The target was a DUF4019 domain-containing protein from a Betaproteobacteria bacterium.

Target sequence: MIRSFRNRAQRSVAVICAAWLVAGFALAQDPKATAAQGAAREWLALADRADAQASWSAAGKKFQAAMPVTGWADALAKARTPMGSVKSRTIFKTDFTKSFPGAPDGDYALIVYTTRFANKAEGHETLTLERESDGKWRVVGYFIR

Starting minibinder sequence: MSEEDKKKIKKLEKELKEEIKDLDDDLEIMKKVVRLVRKYKIKSKLITLNVPMDDGITQRFIVGNKGGIVLPLMPFDVN

All structures and binding outcomes described here were predicted computationally rather than measured.

With V34->S, the modelled complex seemed far more loosely bound than that of the starting design. V34, on binder helix 2, had rested against target P101 and G102. Serine still touched P101 and hydrogen-bonded to its backbone, but lost G102, and the binder shifted position. A polar bond apparently could not replace valine's nonpolar fit against this loop, and the starting design remained the incumbent.

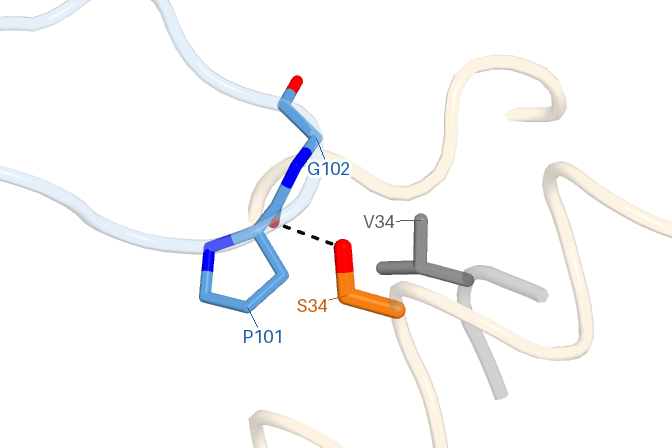
V34->S beside target P101 and G102, with the old side chain gray, the new one orange and target residues blue. Here and below, any dashes link polar atoms that lie close in one sampled model; the discussion ignores those that don't recur across predictions.

When it came to L73->V, predicted binding got much worse. Leucine on binder strand 3 had nestled among target F63, A66 and M67. Valine kept the backbone hydrogen bond to target Y142 but lost all three packing contacts, suggesting that this hydrophobic patch needed leucine's longer reach.

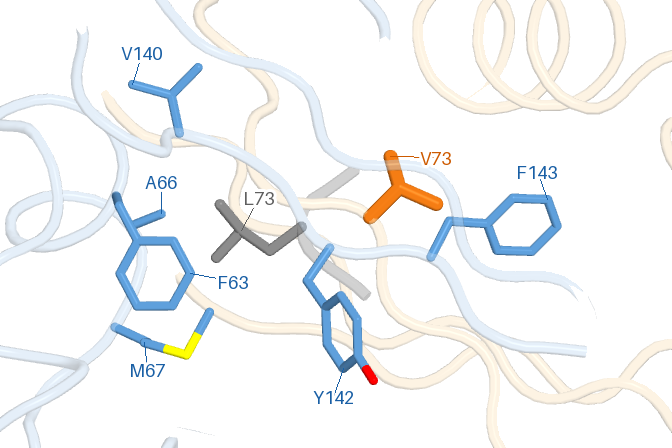
L73->V with target F63, A66, M67 and Y142.

In models of the complex, the K31->F variant bound far less favorably than the incumbent. The lysine on binder helix 2 had lain against target P101. The variant could not be placed reliably on the target, so its contacts offered no explanation.

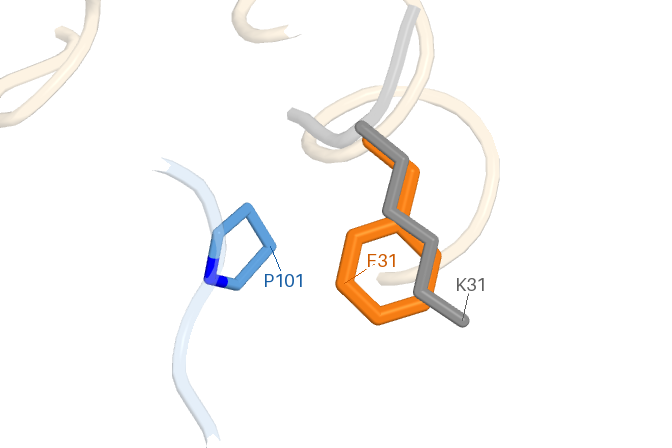
K31->F overlaid on the earlier design's pose, beside target P101.

For G68->N, predicted binding deteriorated sharply relative to the incumbent. This binder loop glycine had only grazed target G102, and the variant had no dependable binding position. The loop may have needed glycine's small size or backbone freedom.

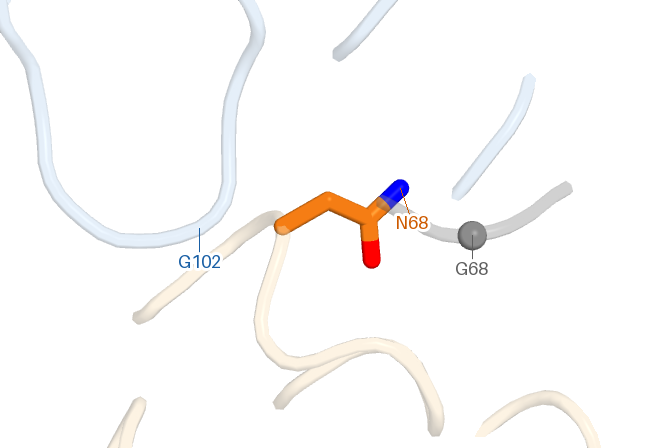
G68->N overlaid on the earlier design's pose, near target G102.

Following I69->H, the binder was expected to hold the target less tightly. Isoleucine on binder strand 3 had touched target K62 and P104, whereas histidine kept only P104. Binder L71 gained target A66, but binder L27 lost target F100, so the cost may have arisen partly away from the substitution.

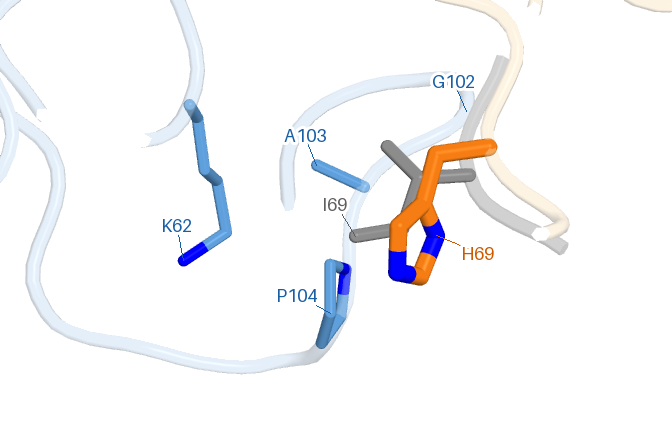
I69->H with target K62, G102, A103 and P104.

With I29->W, the predicted complex seemed more tightly bound, and this variant became the incumbent. Isoleucine on binder helix 2 had scarcely reached target R145, while tryptophan lay against it. A broad aromatic ring suits arginine's long side chain and flat charged group, which plausibly explained the gain. Binder I69 also picked up target A103.

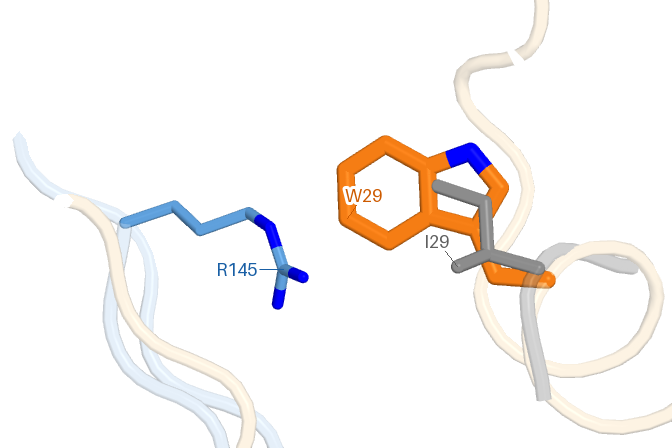
I29->W beside target R145.

As for L71->V, computed binding got much worse. Leucine on binder strand 3 had pressed against target F100, but valine only brushed target V140. Other contacts went too, including the backbone hydrogen bond between binder P75 and target I144. Shortening this side chain seemed to unsettle the strand well beyond the substitution.

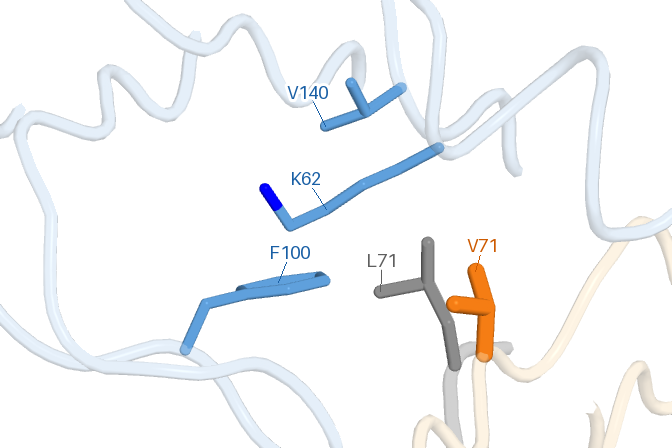
L71->V with target K62, F100 and V140.

Modelled with the target, the Q59->M variant bound far less favorably than the incumbent. Glutamine on binder strand 2 had made only glancing contact with target R145, yet methionine left the binder's placement uncertain. The polar amide may have mattered, though that faint contact did not explain the loss.

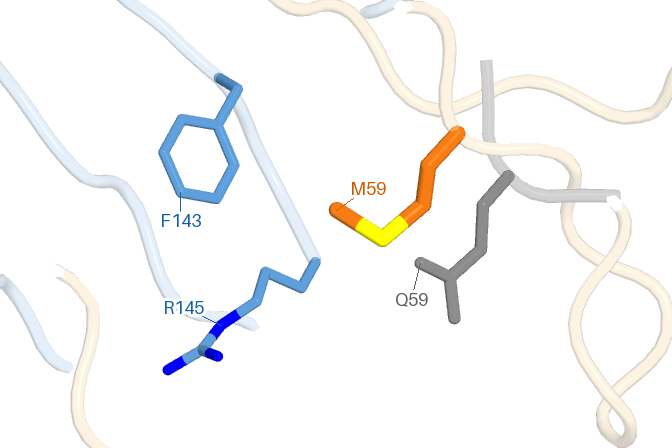
Q59->M near target F143 and R145.

For D77->P, predicted binding improved, and the substitution was carried forward alongside W29. Aspartate on binder strand 3 had touched target R145, and proline added target M83 and I144. Elsewhere, binder D24 gained a salt bridge to target R145, and binder Q59 a hydrogen bond to the backbone of target I144. The rigid nonpolar ring probably suited its hydrophobic neighbors and may have steadied the strand's end.

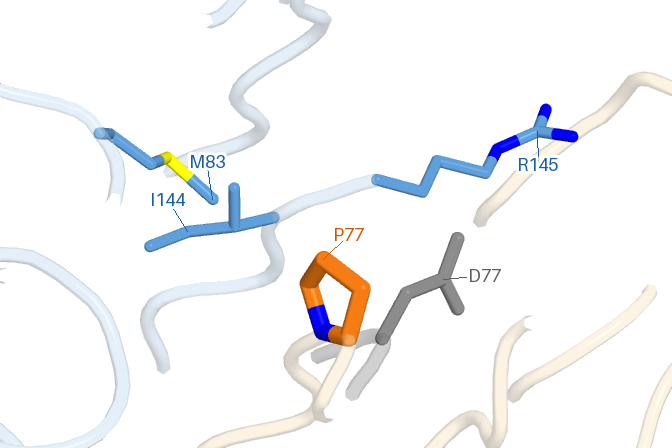
D77->P with target M83, I144 and R145.

Following I62->Y, the binder was predicted to bind less tightly. On binder strand 2, tyrosine kept isoleucine's contact with target M67, reached target A75 and hydrogen-bonded to target D74. However, binder F76 lost target A75 and I144, and binder Q59 lost its bond to I144. The local gains were apparently outweighed by the disturbance to neighbors.

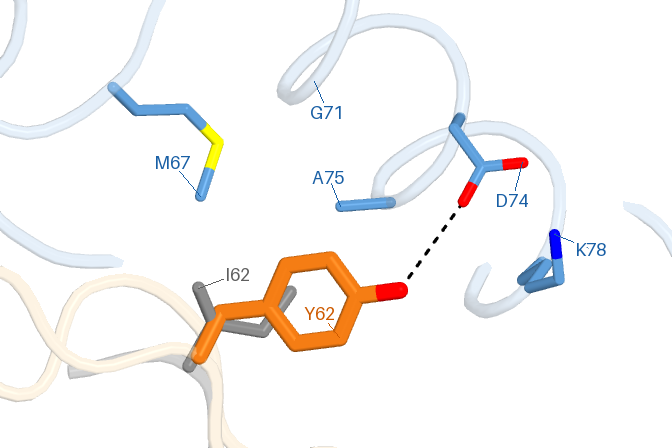
I62->Y with target M67, D74, A75 and K78.

With G64->N, the computed complex seemed far more loosely bound. Glycine on binder strand 2 had sat just within reach of target A66, and no trustworthy arrangement emerged for the variant. There may have been no room for a side chain, either at the interface or within the binder.

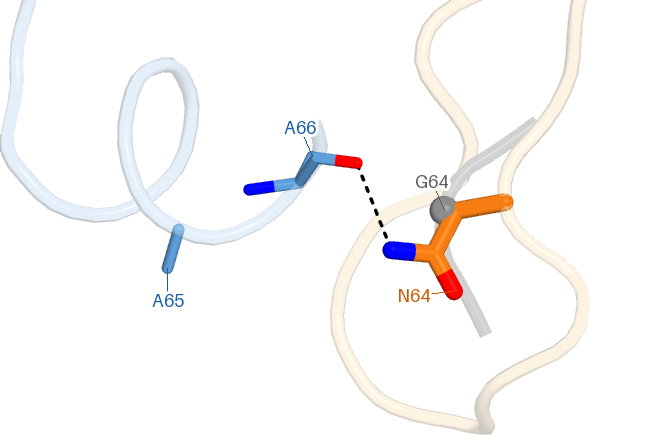
G64->N near target A65 and A66.

When it came to P75->M, predicted binding got better, and M75 joined W29 and P77 in the incumbent. Proline on binder strand 3 had touched target F143 and made a backbone hydrogen bond with target I144. Methionine kept both, reached target R145 and added a backbone bond with target Y142. Proline lacks an amide hydrogen, so replacing it probably let the strands pair more fully. Binder M30 and F61 also gained contact with target L110 and F143, respectively.

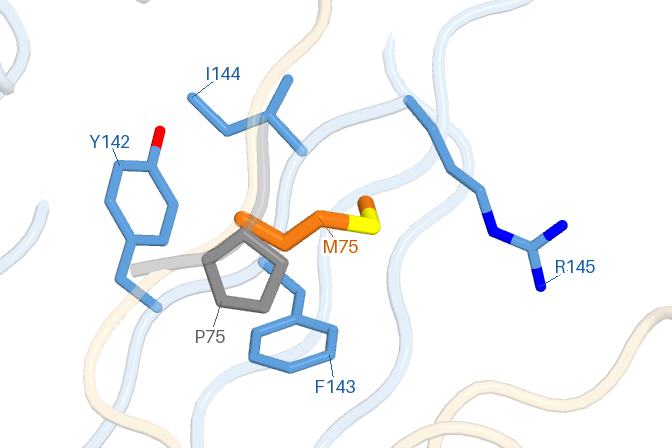
P75->M along target Y142, F143, I144 and R145.

In models of the complex, the D24->W variant bound about as favorably as the incumbent and was not kept. Aspartate in this binder loop had formed a salt bridge with target R145, and tryptophan leaned on that arginine instead. One way of engaging it seemed to offset the other.

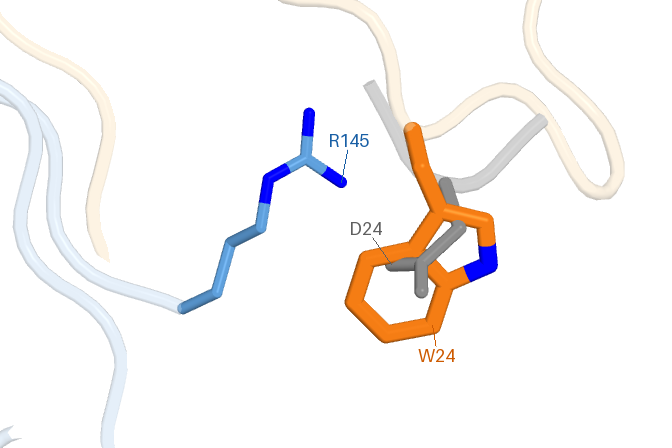
D24->W beside target R145.

For I69->Q, predicted binding was essentially unchanged, so isoleucine stayed. Glutamine retained target P104 but lost target K62 and A103, while binder L71 traded target F100 for A103. Histidine had also lost K62, on an earlier incumbent, so that loss alone was unlikely to explain its poorer result.

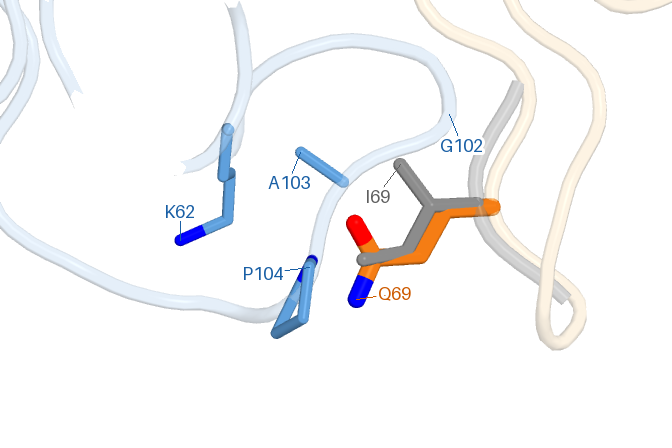
I69->Q with target K62, G102, A103 and P104.

Following M75->A, the binder was expected to bind about as tightly as the incumbent. Alanine gave up target R145 but preserved contact with target F143 and the backbone bonds to target Y142 and I144. This supported the inference that the earlier gain came mainly from removing proline, with little owed to methionine's length. M75 was retained.

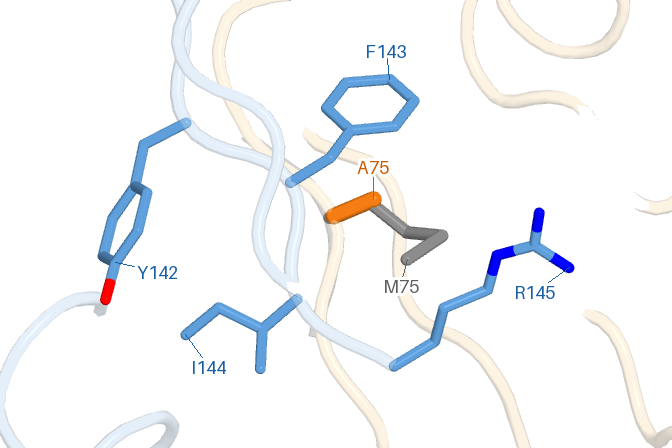
M75->A along target Y142, F143, I144 and R145.

With I69->Y, the modelled complex seemed about as tightly bound, and the incumbent stood. Like glutamine, tyrosine kept target P104 and lost target K62 and A103. The position thus tolerated quite different side chains, and the contacts did not clearly show why histidine had fared worse.

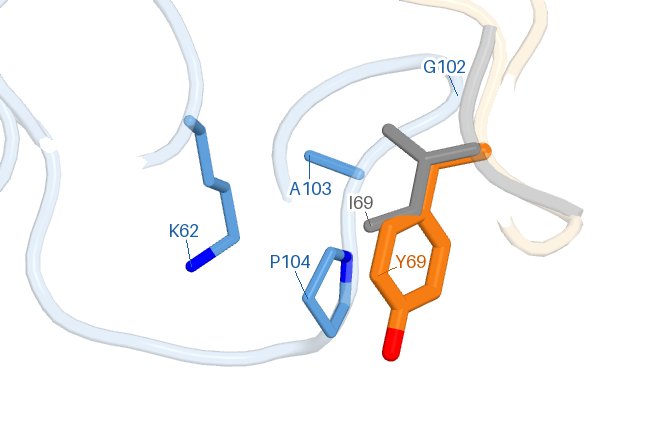
I69->Y with target K62, G102, A103 and P104.

As for I62->F, computed binding stayed about where it was, and isoleucine was kept. Phenylalanine held target M67 and added target A75, while binder D24 and W29 lost their interactions with target R145 and W29 gained target F143. The ring brought no net benefit. Tyrosine's penalty may have come from its hydroxyl, although the two substitutions were made on different incumbents.

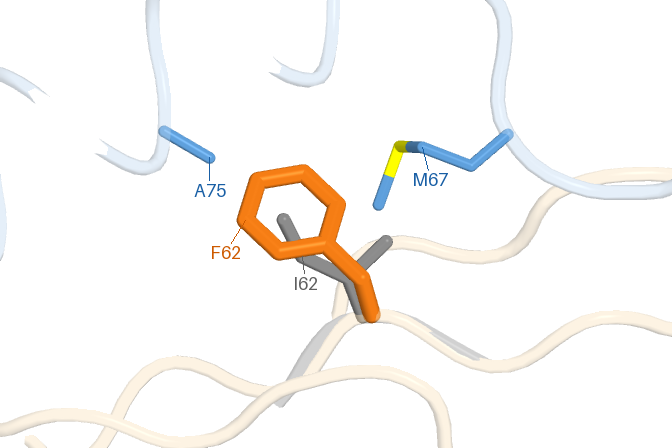
I62->F with target M67 and A75.

Modelled with the target, the L46->F variant bound about as favorably as the incumbent and was set aside. Leucine on binder strand 1 had only skimmed target A66 and P68, whereas phenylalanine settled against target M67 and P68. Binder R38 lost its hydrogen bond to the backbone of target G102, possibly cancelling the added packing.

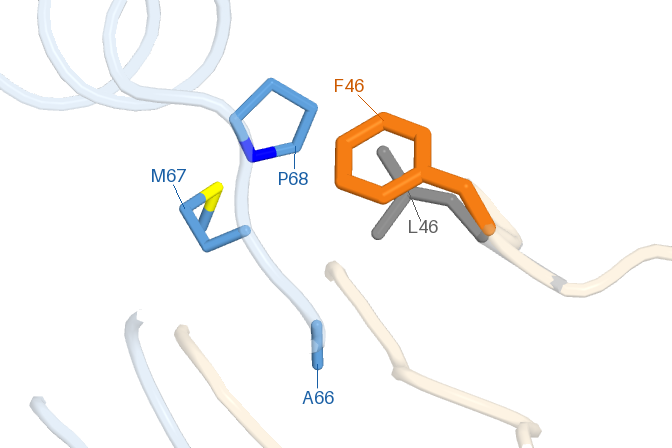
L46->F with target A66, M67 and P68.

For K66->L, predicted binding held roughly steady, and the substitution was not adopted. Lysine on binder strand 2 had hydrogen-bonded to the backbone of target A65. Leucine instead made nonpolar contact with target A65 and A66, apparently an even exchange at this pair of small side chains.

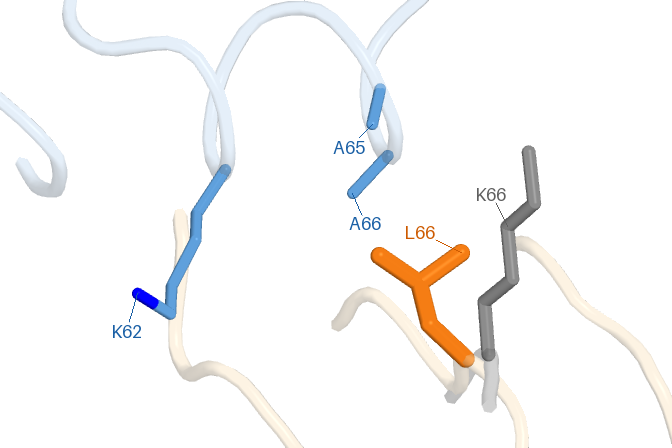
K66->L with target K62, A65 and A66.

The best design overall combined I29->W, D77->P and P75->M. It was predicted to bind far better than the starting design, and its interface was modelled with confidence.

Final sequence: MSEEDKKKIKKLEKELKEEIKDLDDDLEWMKKVVRLVRKYKIKSKLITLNVPMDDGITQRFIVGNKGGIVLPLMMFPVN

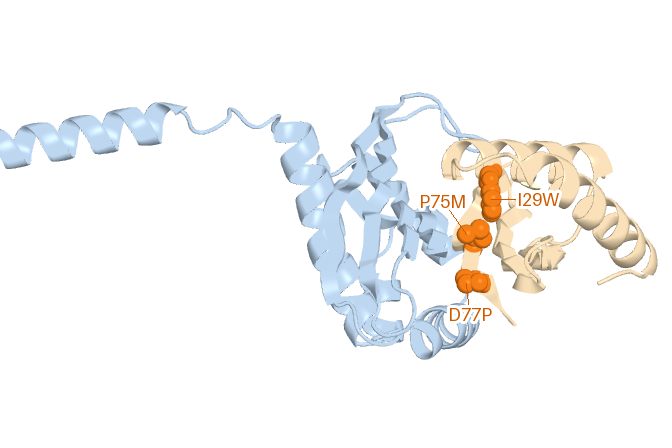
The whole final complex, with the target pale blue, the binder pale orange and the side chains that differ from the start as orange spheres.

The predictions favored an interface carried by binder strand 3, with backbone hydrogen bonds from V70 to target G102, from L73 to target Y142, and from position 75 to target Y142 and I144. Position 75 appeared to need a free backbone amide more than a long side chain, since methionine and alanine served about equally. Leucine was strongly preferred to valine at binder positions 71 and 73, where it reached target F100 and the F63, A66 and M67 patch, respectively. Proline was a liability at 75 but was favored over aspartate at 77, beside target M83.

On binder helix 2, the models favored tryptophan at 29 against target R145 and nonpolar valine at 34 against target P101 and G102. Binder D24 and D26 formed salt bridges with that arginine, though tryptophan could stand in at 24. Binder L27 and M30 covered target F100 and L110, while M74 and F76 on strand 3 met the target helix around A75, but none of these four was varied.

The predictions argued against shortening binder L71 or L73, placing serine at 34, and using histidine at 69 or tyrosine at 62. They also favored keeping binder G64, G68, Q59 and K31, where the single substitution tried at each was very costly despite the limited contact these residues made. Phenylalanine at 46 or 62 and leucine at 66 were tolerated, but their extra hydrophobic contact brought no predicted gain in binding.